Designing a minibinder for a protein arginine phosphatase

The target is a low molecular weight protein arginine phosphatase from a Clostridia bacterium: MKRILIVCTGNTCRSPMAGALAAKLAGEEFGREVEIKTAGIAAFPGAPASPQAVTVMEEKGLDLAEHAAQPVSLELVEWAELILTMTAGHKQVMLGQFPQAGQKLFTLGEYAGNPAPQEIPDPFGGTVEDYRRTAQVLEEALRGVLAVLSKEN

The starting design is a helical minibinder of 93 residues: MDRRMVRLLDEKLDALDQFVRMRREHAEAGGRFSPEVLDRAERTREASYRWNPAFDRFLDSRDPEEREENLRRMREALEEQKRLKAEVRRLMS

This is the structural model for those sequences.
């Protein structure tokens, strides 16, 4: 079972949705078991997922109501076999904070092998529709990630 | 990475850690969380999250003027978070 850490800034919008989507897609579309944790570079510990993220995930049958934000920690970095960030900026910050993790640290698009890797838009401060759009981008990127994982393992 | 951004991130993470420790230590000492303390703690959390979009825009921008503006916004949000944190500490004293 692959241990995957998914990182954004606050761990209330993009990474909670990414974690729920990745687990769903891995099982339903790829027949794989993965262990997913999510964290934020500047997460306020215990913060709930944004209401819009909860709403959008609920529309897909996924439950984020009990999500509690956590900061990236050395323990999480060491636990992870693969670390996936929303943007190249996040990747650069993570590399600076945890240089030893460089070999397992990628953006979603980079790991998926996209020729022009797209970064995941930040829906913070936006509407439910903005979050739906971000969730759609996440699903596409995560399918690419999981396809790579399925071929290599 | 920009050393000013790294310093602000370090200060941000330290402020978050201090706030969490302060609340934990107060609870462990048998302290109460009045409605006023809880309101200020919630406002501190909200102010903390205002820092995040400036951080993300700084990281994503190649425009020097936009980068400078977002560094200013990060500093301002962090100072507000620290001010609200100090109010929580005072109310818990």
């Amino acid at each position: 079972m692959k241990r995957i850490l998914i990182v954004c800034t606050g761990n209330t919008c993009r990474s909670p949705m990414a974690g729920a989507l990745a687990a769903k897609l891995a099982g339903e579309e790829f027949g794989r078991e993965v262990e997913i944790k999510t964290a934020g570079i500047a997460a306020f510990p215990g913060a709930p997922a944004s209401p819009q993220a909860v709403t959008v995930m609920e529309e897909k049958g996924l439950d984020l109501a009990e999500h509690a934000a956590q900061p990236v920690s050395l323990e999480l970095v060491e636990w992870a076999e693969l670390i996936l960030t929303m943007t190249a900026g996040h990747k650069q910050v993570m590399l600076g904070q945890f240089p030893q993790a460089g070999q397992k640290l990628f953006t979603l698009g980079e790991y998926a092998g996209n020729p022009a890797p797209q970064e995941i838009p930040d829906p913070f401060g936006g509407t439910v529709e903005d979050y739906r759009r971000t969730a759609q981008v996440l699903e596409e990127a995560l399918r690419g990630v999981l396809a790579v994982l399925s071929k290599e393992n | 990475m920009d050393r000013r951004m790294v310093r602000l991130l370090d200060e941000k993470l330290d402020a978050l850690d201090q706030f969490v420790r302060m609340r934990r230590e107060h609870a462990e000492a048998g302290g109460r969380f009045s409605p006023e303390v809880l309101d200020r703690a919630e406002r501190t959390r909200e102010a903390s999250y205002r820092w995040n979009p400036a951080f993300d825009r700084f990281l994503d921008s190649r425009d020097p003027e936009e980068r400078e503006e977002n560094l200013r916004r990060m500093r301002e949000a962090l100072e507000e978070q620290k001010r609200l944190k100090a109010e929580v500490r005072r109310l818990m004293s």

The site centres on target loops. The binder's first two helices gather around the largely nonpolar stretch from the target's Ile41 to Pro45. The second helix also reaches the target's Phe124, Val93 and a polar cluster of Thr9, Arg14 and His90. All structures and binding changes here are computed predictions, not observations. Each step makes replacements in the current lead, initially the starting design.

True or false: a variant with Met1 to Glu, Leu9 to Asp and Ser48 to His would outperform the current lead in binding the target. Prediction: False, it would underperform badly. The original residues touch the target's Val93, Ile41 and Phe44, respectively, while the variant cannot be placed reliably. Acids beside nonpolar surfaces are a plausible cause, though the larger histidine may contribute.

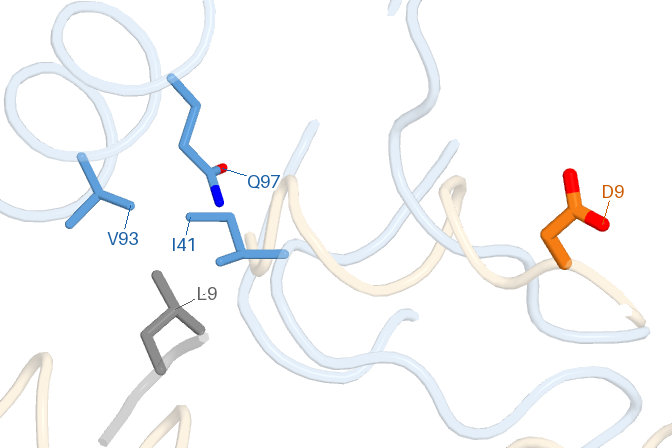
Leu9 to Asp is overlaid on the earlier pose near the target's Ile41, Val93 and Gln97, with the old side chain gray, the new one orange and target residues blue. Here and below, any dashes link polar atoms that lie close in one sampled model; a bond that most other predictions lack is treated as absent in the text.

Would Lys12 to Arg hurt how this binder sticks to the target? Prediction: Yes, it is expected to hurt. In the first helix, lysine rests against the target's Ala42, whereas arginine hydrogen-bonds to that residue's backbone. The binder's Tyr49 also loses some packing. These contacts do not clearly explain the result, but with the charge unchanged, arginine's broader tip may fit less well.

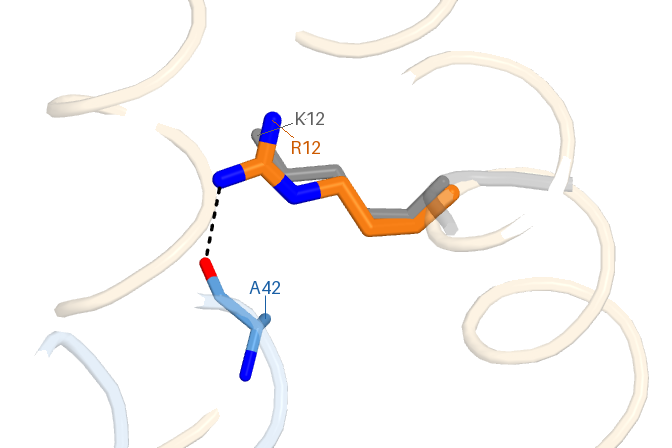
Lys12 to Arg is shown beside the target's Ala42.

Should we expect Lys12 to Arg, Asn52 to Ser and Phe55 to Leu to leave binding intact, or change it? Prediction: Change it, much for the worse. In the second helix, Phe55 spans the target's Thr9, Ile41 and Val93, but leucine reaches only Ile41. Serine keeps asparagine's contact with Thr9. Losing the broad ring probably adds to the cost of arginine, although serine's share is unknown.

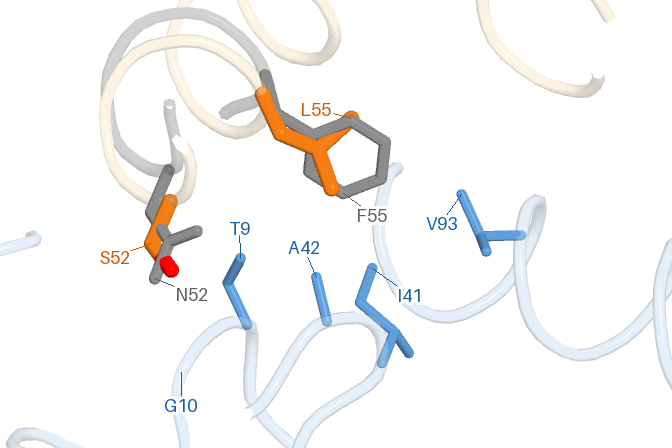
Phe55 to Leu and Asn52 to Ser appear with the target's Thr9, Ile41, Ala42 and Val93.

True or false: Met1 to Gln, Arg45 to Met and Tyr49 to Asp would together beat the current lead. Prediction: False, the two would tie. Tyr49 hydrogen-bonds to the backbone of the target's Gly10 and Phe44; aspartate gives this up and touches Phe124. Gln1 lets go of the target's Val93, while Met45 extends from the target's Phe44 to Ala47 and Pro48. Gains may offset losses, and the current lead stays.

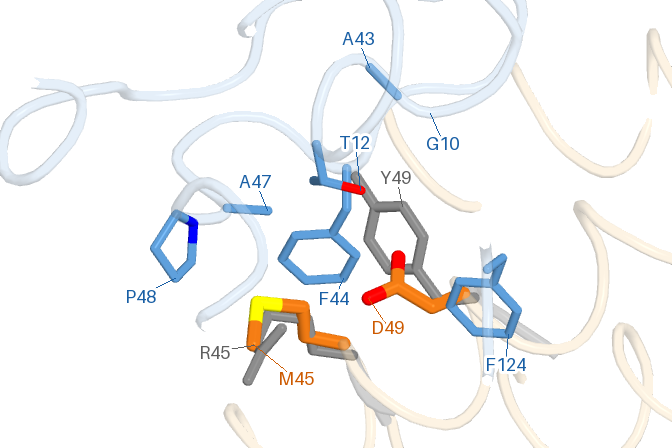
Tyr49 to Asp and Arg45 to Met appear with target residues including Gly10, Phe44, Ala47, Pro48 and Phe124.

Would Leu9 to Gln, Leu13 to Ile and Thr44 to Trp hurt binding? Prediction: Yes, severely. Leu9 sits against the target's Ile41, while Leu13 and Thr44 only graze the site. The variant has no dependable pose, so its contacts cannot be read. Another polar residue at position 9 suggests that leucine matters there, but tryptophan's bulk could also be responsible.

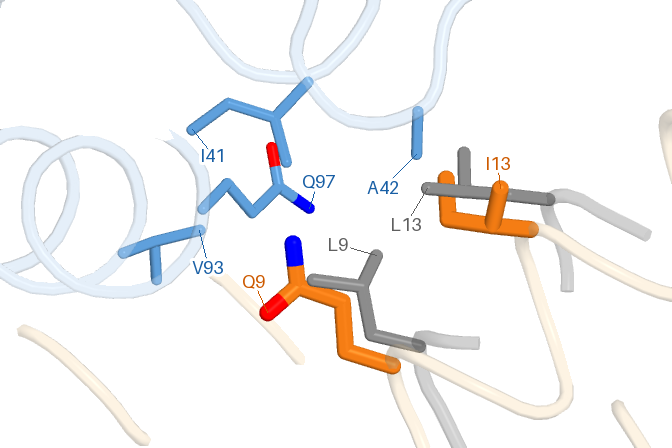
Leu9 to Gln and Leu13 to Ile are drawn with the target's Ile41, Ala42, Val93 and Gln97.

Should we expect Leu13 to Met, Phe55 to Leu and Leu59 to Lys to preserve binding, or change it? Prediction: Change it, greatly for the worse. Leu13 is peripheral, but Phe55 and Leu59 both cover the target's Val93. Shrinking one and charging the other may spoil that hydrophobic patch, though the variant's placement is too uncertain to tell.

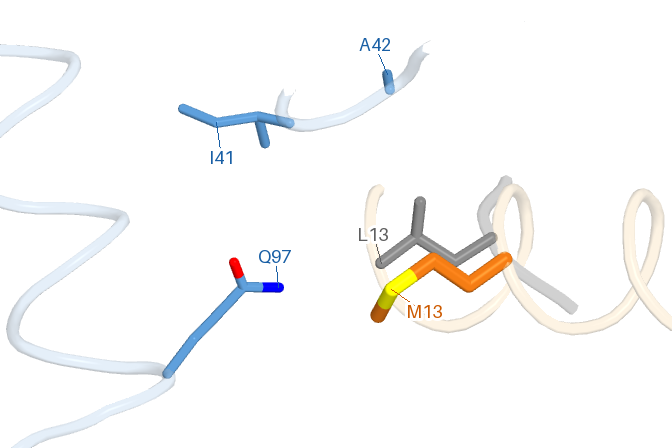
Leu13 to Met is overlaid on the earlier pose near the target's Ile41, Ala42 and Gln97.

True or false: the Pro53 to Val variant would outperform the current lead. Prediction: True, it would bind better. Both residues lie against the target's Phe124. Elsewhere, the binder's Lys12 and Asn52 gain hydrogen bonds to the backbone of the target's Ala42, while Lys12 and Tyr49 shed some packing. Proline cannot donate a helical backbone hydrogen bond, so valine may let the second helix settle better while keeping a nonpolar contact. This variant becomes the current lead.

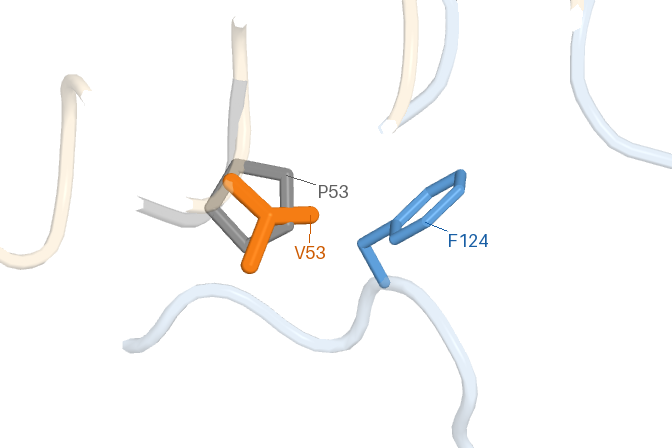
Pro53 to Val is shown against the target's Phe124.

Would Asp10 to Asn, Ala15 to Leu and Thr44 to Leu weaken the binder's hold? Prediction: No, they should actually help. Leu44 packs against the target's Phe44, which threonine only brushes. Position 10 still skims the target's Gln97, and position 15 makes no lasting contact. The binder's Met1, Lys12 and Leu16 gain packing on the target's Gly96, Ala42 and Pro45, respectively. Leucine against an aromatic ring is an appealing explanation, but its effect is not isolated. All three replacements join Val53 in the current lead.

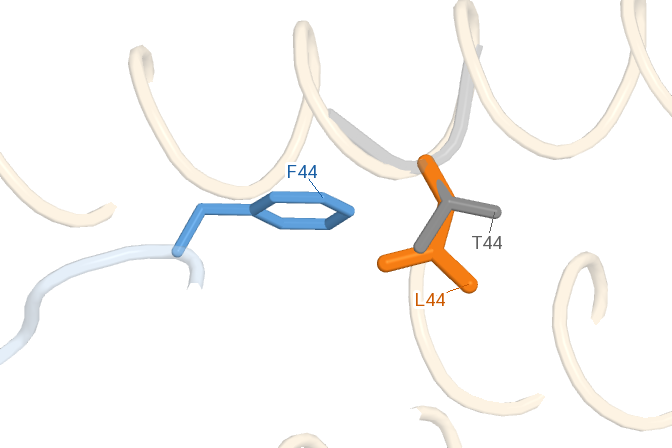
Thr44 to Leu is shown beside the target's Phe44.

Should we expect Val20 to Arg to leave binding intact, or change it? Prediction: Leave it intact. Either first-helix residue touches the target's Pro45, so arginine's carbon stem may stand in for valine. The binder's Lys12 loses its hydrogen bond at no evident net cost. The replacement is not kept.

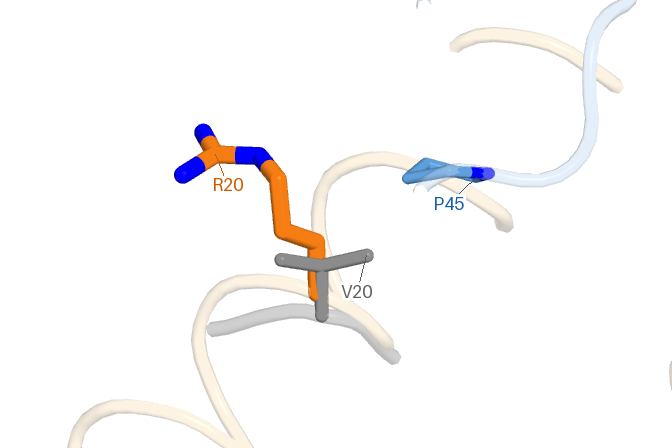
Val20 to Arg is drawn next to the target's Pro45.

True or false: Phe19 to Tyr, Arg45 to Glu and Phe55 to Tyr would improve on the current lead. Prediction: False, the variant would fall far behind. Positions 19 and 45 stay on the target's Phe44, but Tyr55 loses the target's Ile41 and Val93, keeping only Thr9. A hydroxyl may be unwelcome in this nonpolar patch, although the charge reversal at position 45 could matter too.

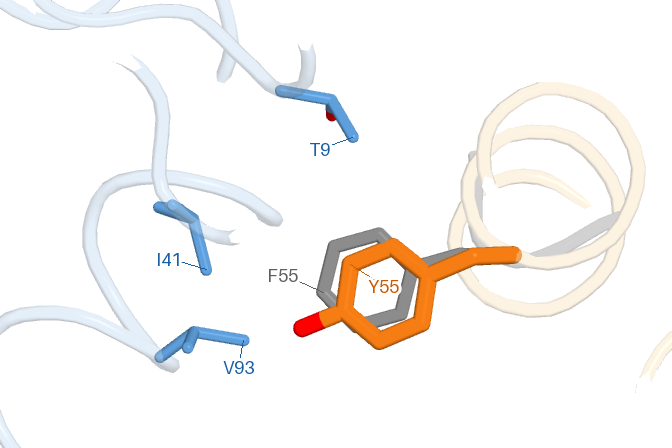
Phe55 to Tyr appears with the target's Thr9, Ile41 and Val93.

Would Tyr49 to Asp, Arg67 to Lys and Lys82 to Glu hurt binding? Prediction: No, likely no real effect. In the current lead, Tyr49 has shifted to the target's Phe124, and aspartate touches it too. Positions 67 and 82, in the third helix, stay off the interface. Tyrosine thus seems dispensable, but the current lead is unchanged.

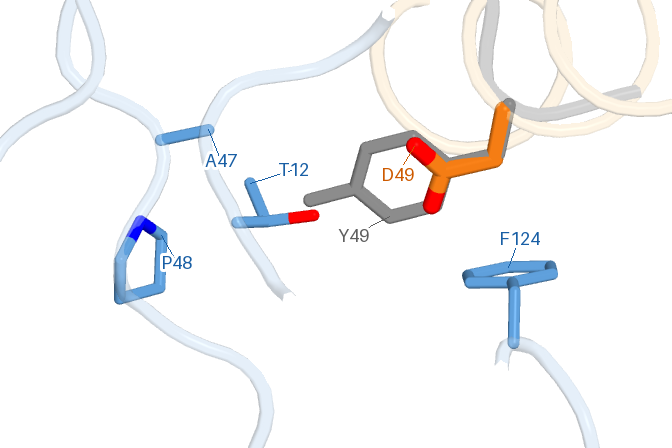
Tyr49 to Asp is shown with the target's Thr12, Ala47, Pro48 and Phe124.

Should we expect Val53 to Ile to preserve binding, or change it? Prediction: Preserve it. Both branched, nonpolar side chains meet the target's Phe124, and isoleucine's extra carbon finds no new partner. This fits the idea that the earlier gain comes from removing proline. Valine stays.

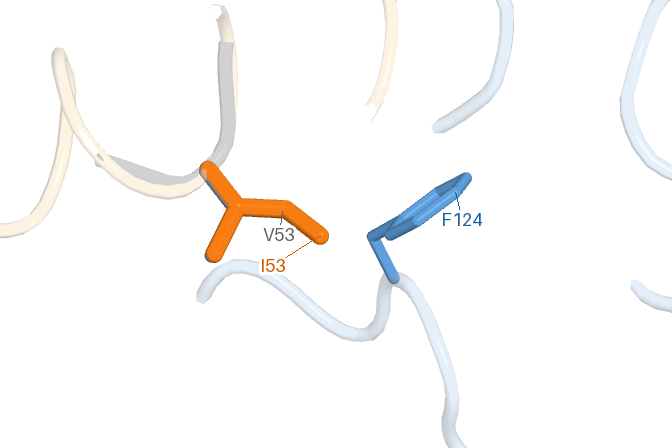
Val53 to Ile is drawn against the target's Phe124.

True or false: Phe55 to Ser, Asp56 to Glu and Leu59 to Val would outperform the current lead. Prediction: False, binding would be far weaker. Ser55 and Val59 only graze the target's Thr9 and Val93, giving up the larger residues' packing there and on Ile41 and Gly89. Glu56 keeps aspartate's polar contacts, so the lost hydrophobic cover is the likelier cause.

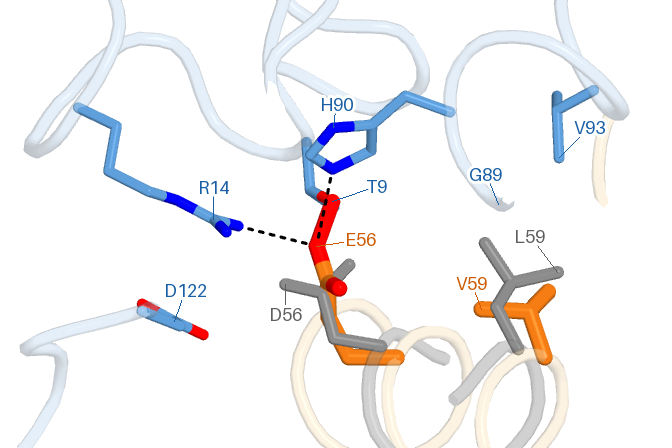
Asp56 to Glu and Leu59 to Val appear with the target's Thr9, Arg14, Gly89, His90, Val93 and Asp122.

Would Asn52 to Leu hurt how the binder sticks? Prediction: Yes, it should hurt a great deal. Leucine touches the target's Thr9 and Ala42 but cannot make asparagine's hydrogen bond to the Ala42 backbone. The binder's Lys12 loses its bond there too, and Met1 and Leu16 lose some packing. Covering a polar backbone group without offering it a partner may explain the cost.

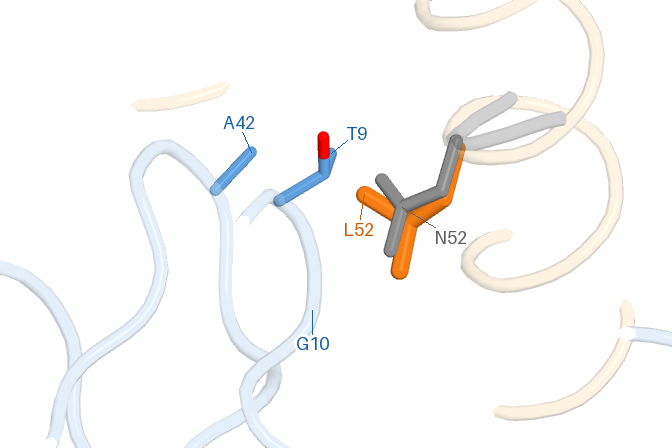
Asn52 to Leu is shown among the target's Thr9, Gly10 and Ala42.

Should we expect Met1 to Ile, Leu16 to Arg and Arg45 to Trp to leave binding intact, or change it? Prediction: Change it, for the worse. Ile1 loses the target's Val93 and Gly96. Arg16 keeps leucine's partners, touches the target's Pro71 and hydrogen-bonds to its Ala43 backbone, while Trp45 retains arginine's contacts. The contacts leave the decline unexplained, though partly burying a charge at position 16 may be costly.

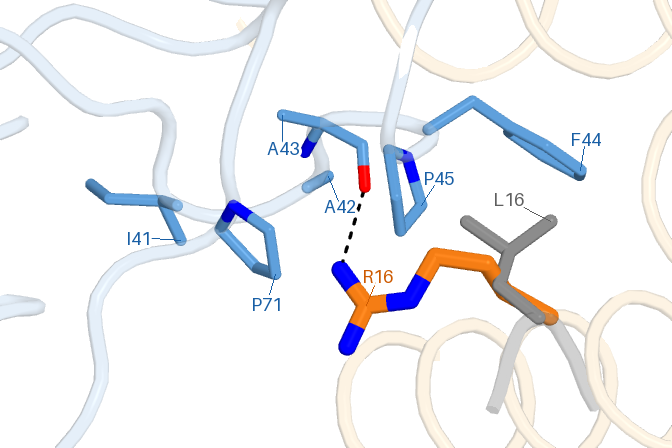
Leu16 to Arg is drawn with target residues including Ala43, Phe44, Pro45 and Pro71.

True or false: the Asn70 to Ala variant would beat the current lead. Prediction: False, they would be about level. Neither side chain at this third-helix position steadily touches the target, which probably explains the tie. Asparagine stays.

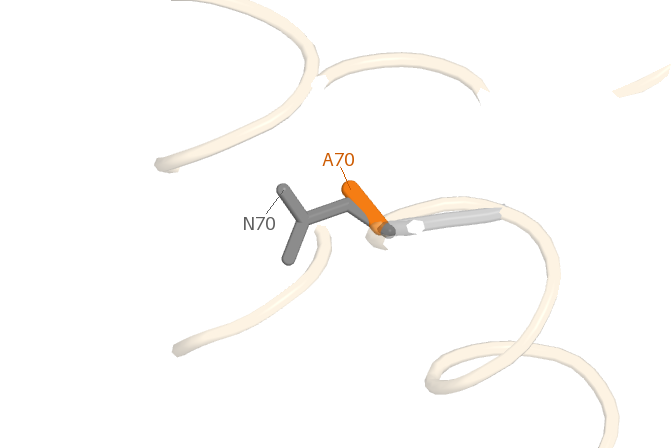
Asn70 to Ala is shown with no target residue near enough to draw.

Would Met1 to Gln, Phe33 to Pro and Asp56 to Glu hurt binding? Prediction: No, they should make little difference. Like aspartate, Glu56 hydrogen-bonds to the target's Thr9 and His90 and forms a salt bridge with Arg14, close to the like-charged Asp122. Gln1 leaves the target's Val93 and Gly96, but the binder's Met5 picks up Val93, perhaps compensating. Loop position 33 remains off the interface. None of these replacements is kept.

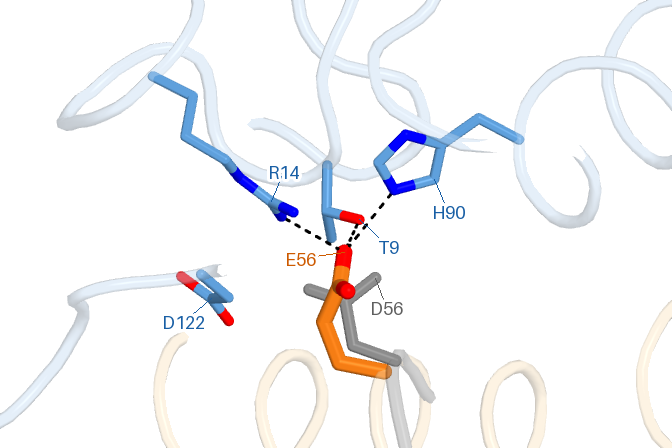
Asp56 to Glu appears with the target's Thr9, Arg14, His90 and Asp122.

The best design overall carries Asp10 to Asn, Ala15 to Leu, Thr44 to Leu and Pro53 to Val. Its interface is confidently modelled, and it is predicted to bind better than the start.

Its sequence is: MDRRMVRLLNEKLDLLDQFVRMRREHAEAGGRFSPEVLDRAERLREASYRWNVAFDRFLDSRDPEEREENLRRMREALEEQKRLKAEVRRLMS

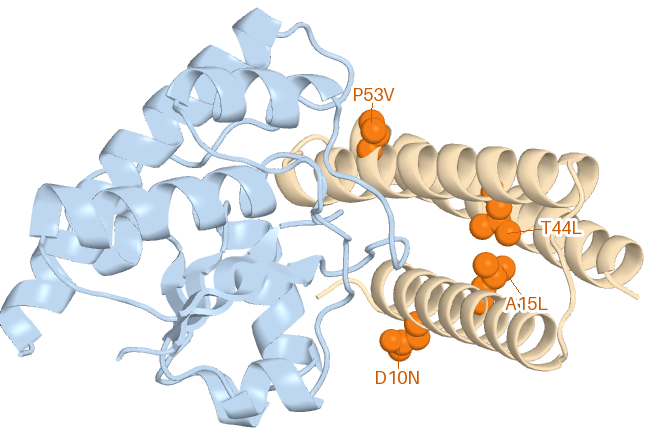
The whole complex shows the target in pale blue and the binder in pale orange, with side chains that differ from the start as orange spheres.

What does this target want from a binder? The predictions favor hydrophobic cover on two patches. The binder's Leu9, Phe55 and Leu59 cover the target's Ile41 and Val93, while the binder's Leu16, Phe19 and Leu44 surround the target's Phe44. Every variant replacing Phe55 fares far worse, though always alongside other replacements.

The predictions also favor lysine at binder position 12 and asparagine at 52, both facing the target's Ala42 backbone, and valine or isoleucine over proline at 53. Either acid at 56 can pair with the target's Arg14, and binder positions 20 and 49 and the third helix tolerate the replacements tried. The predictions argue against arginine at 12 and leucine at 52 and, less certainly, against making the hydrophobic residues at 9, 16, 55 and 59 smaller, polar or charged.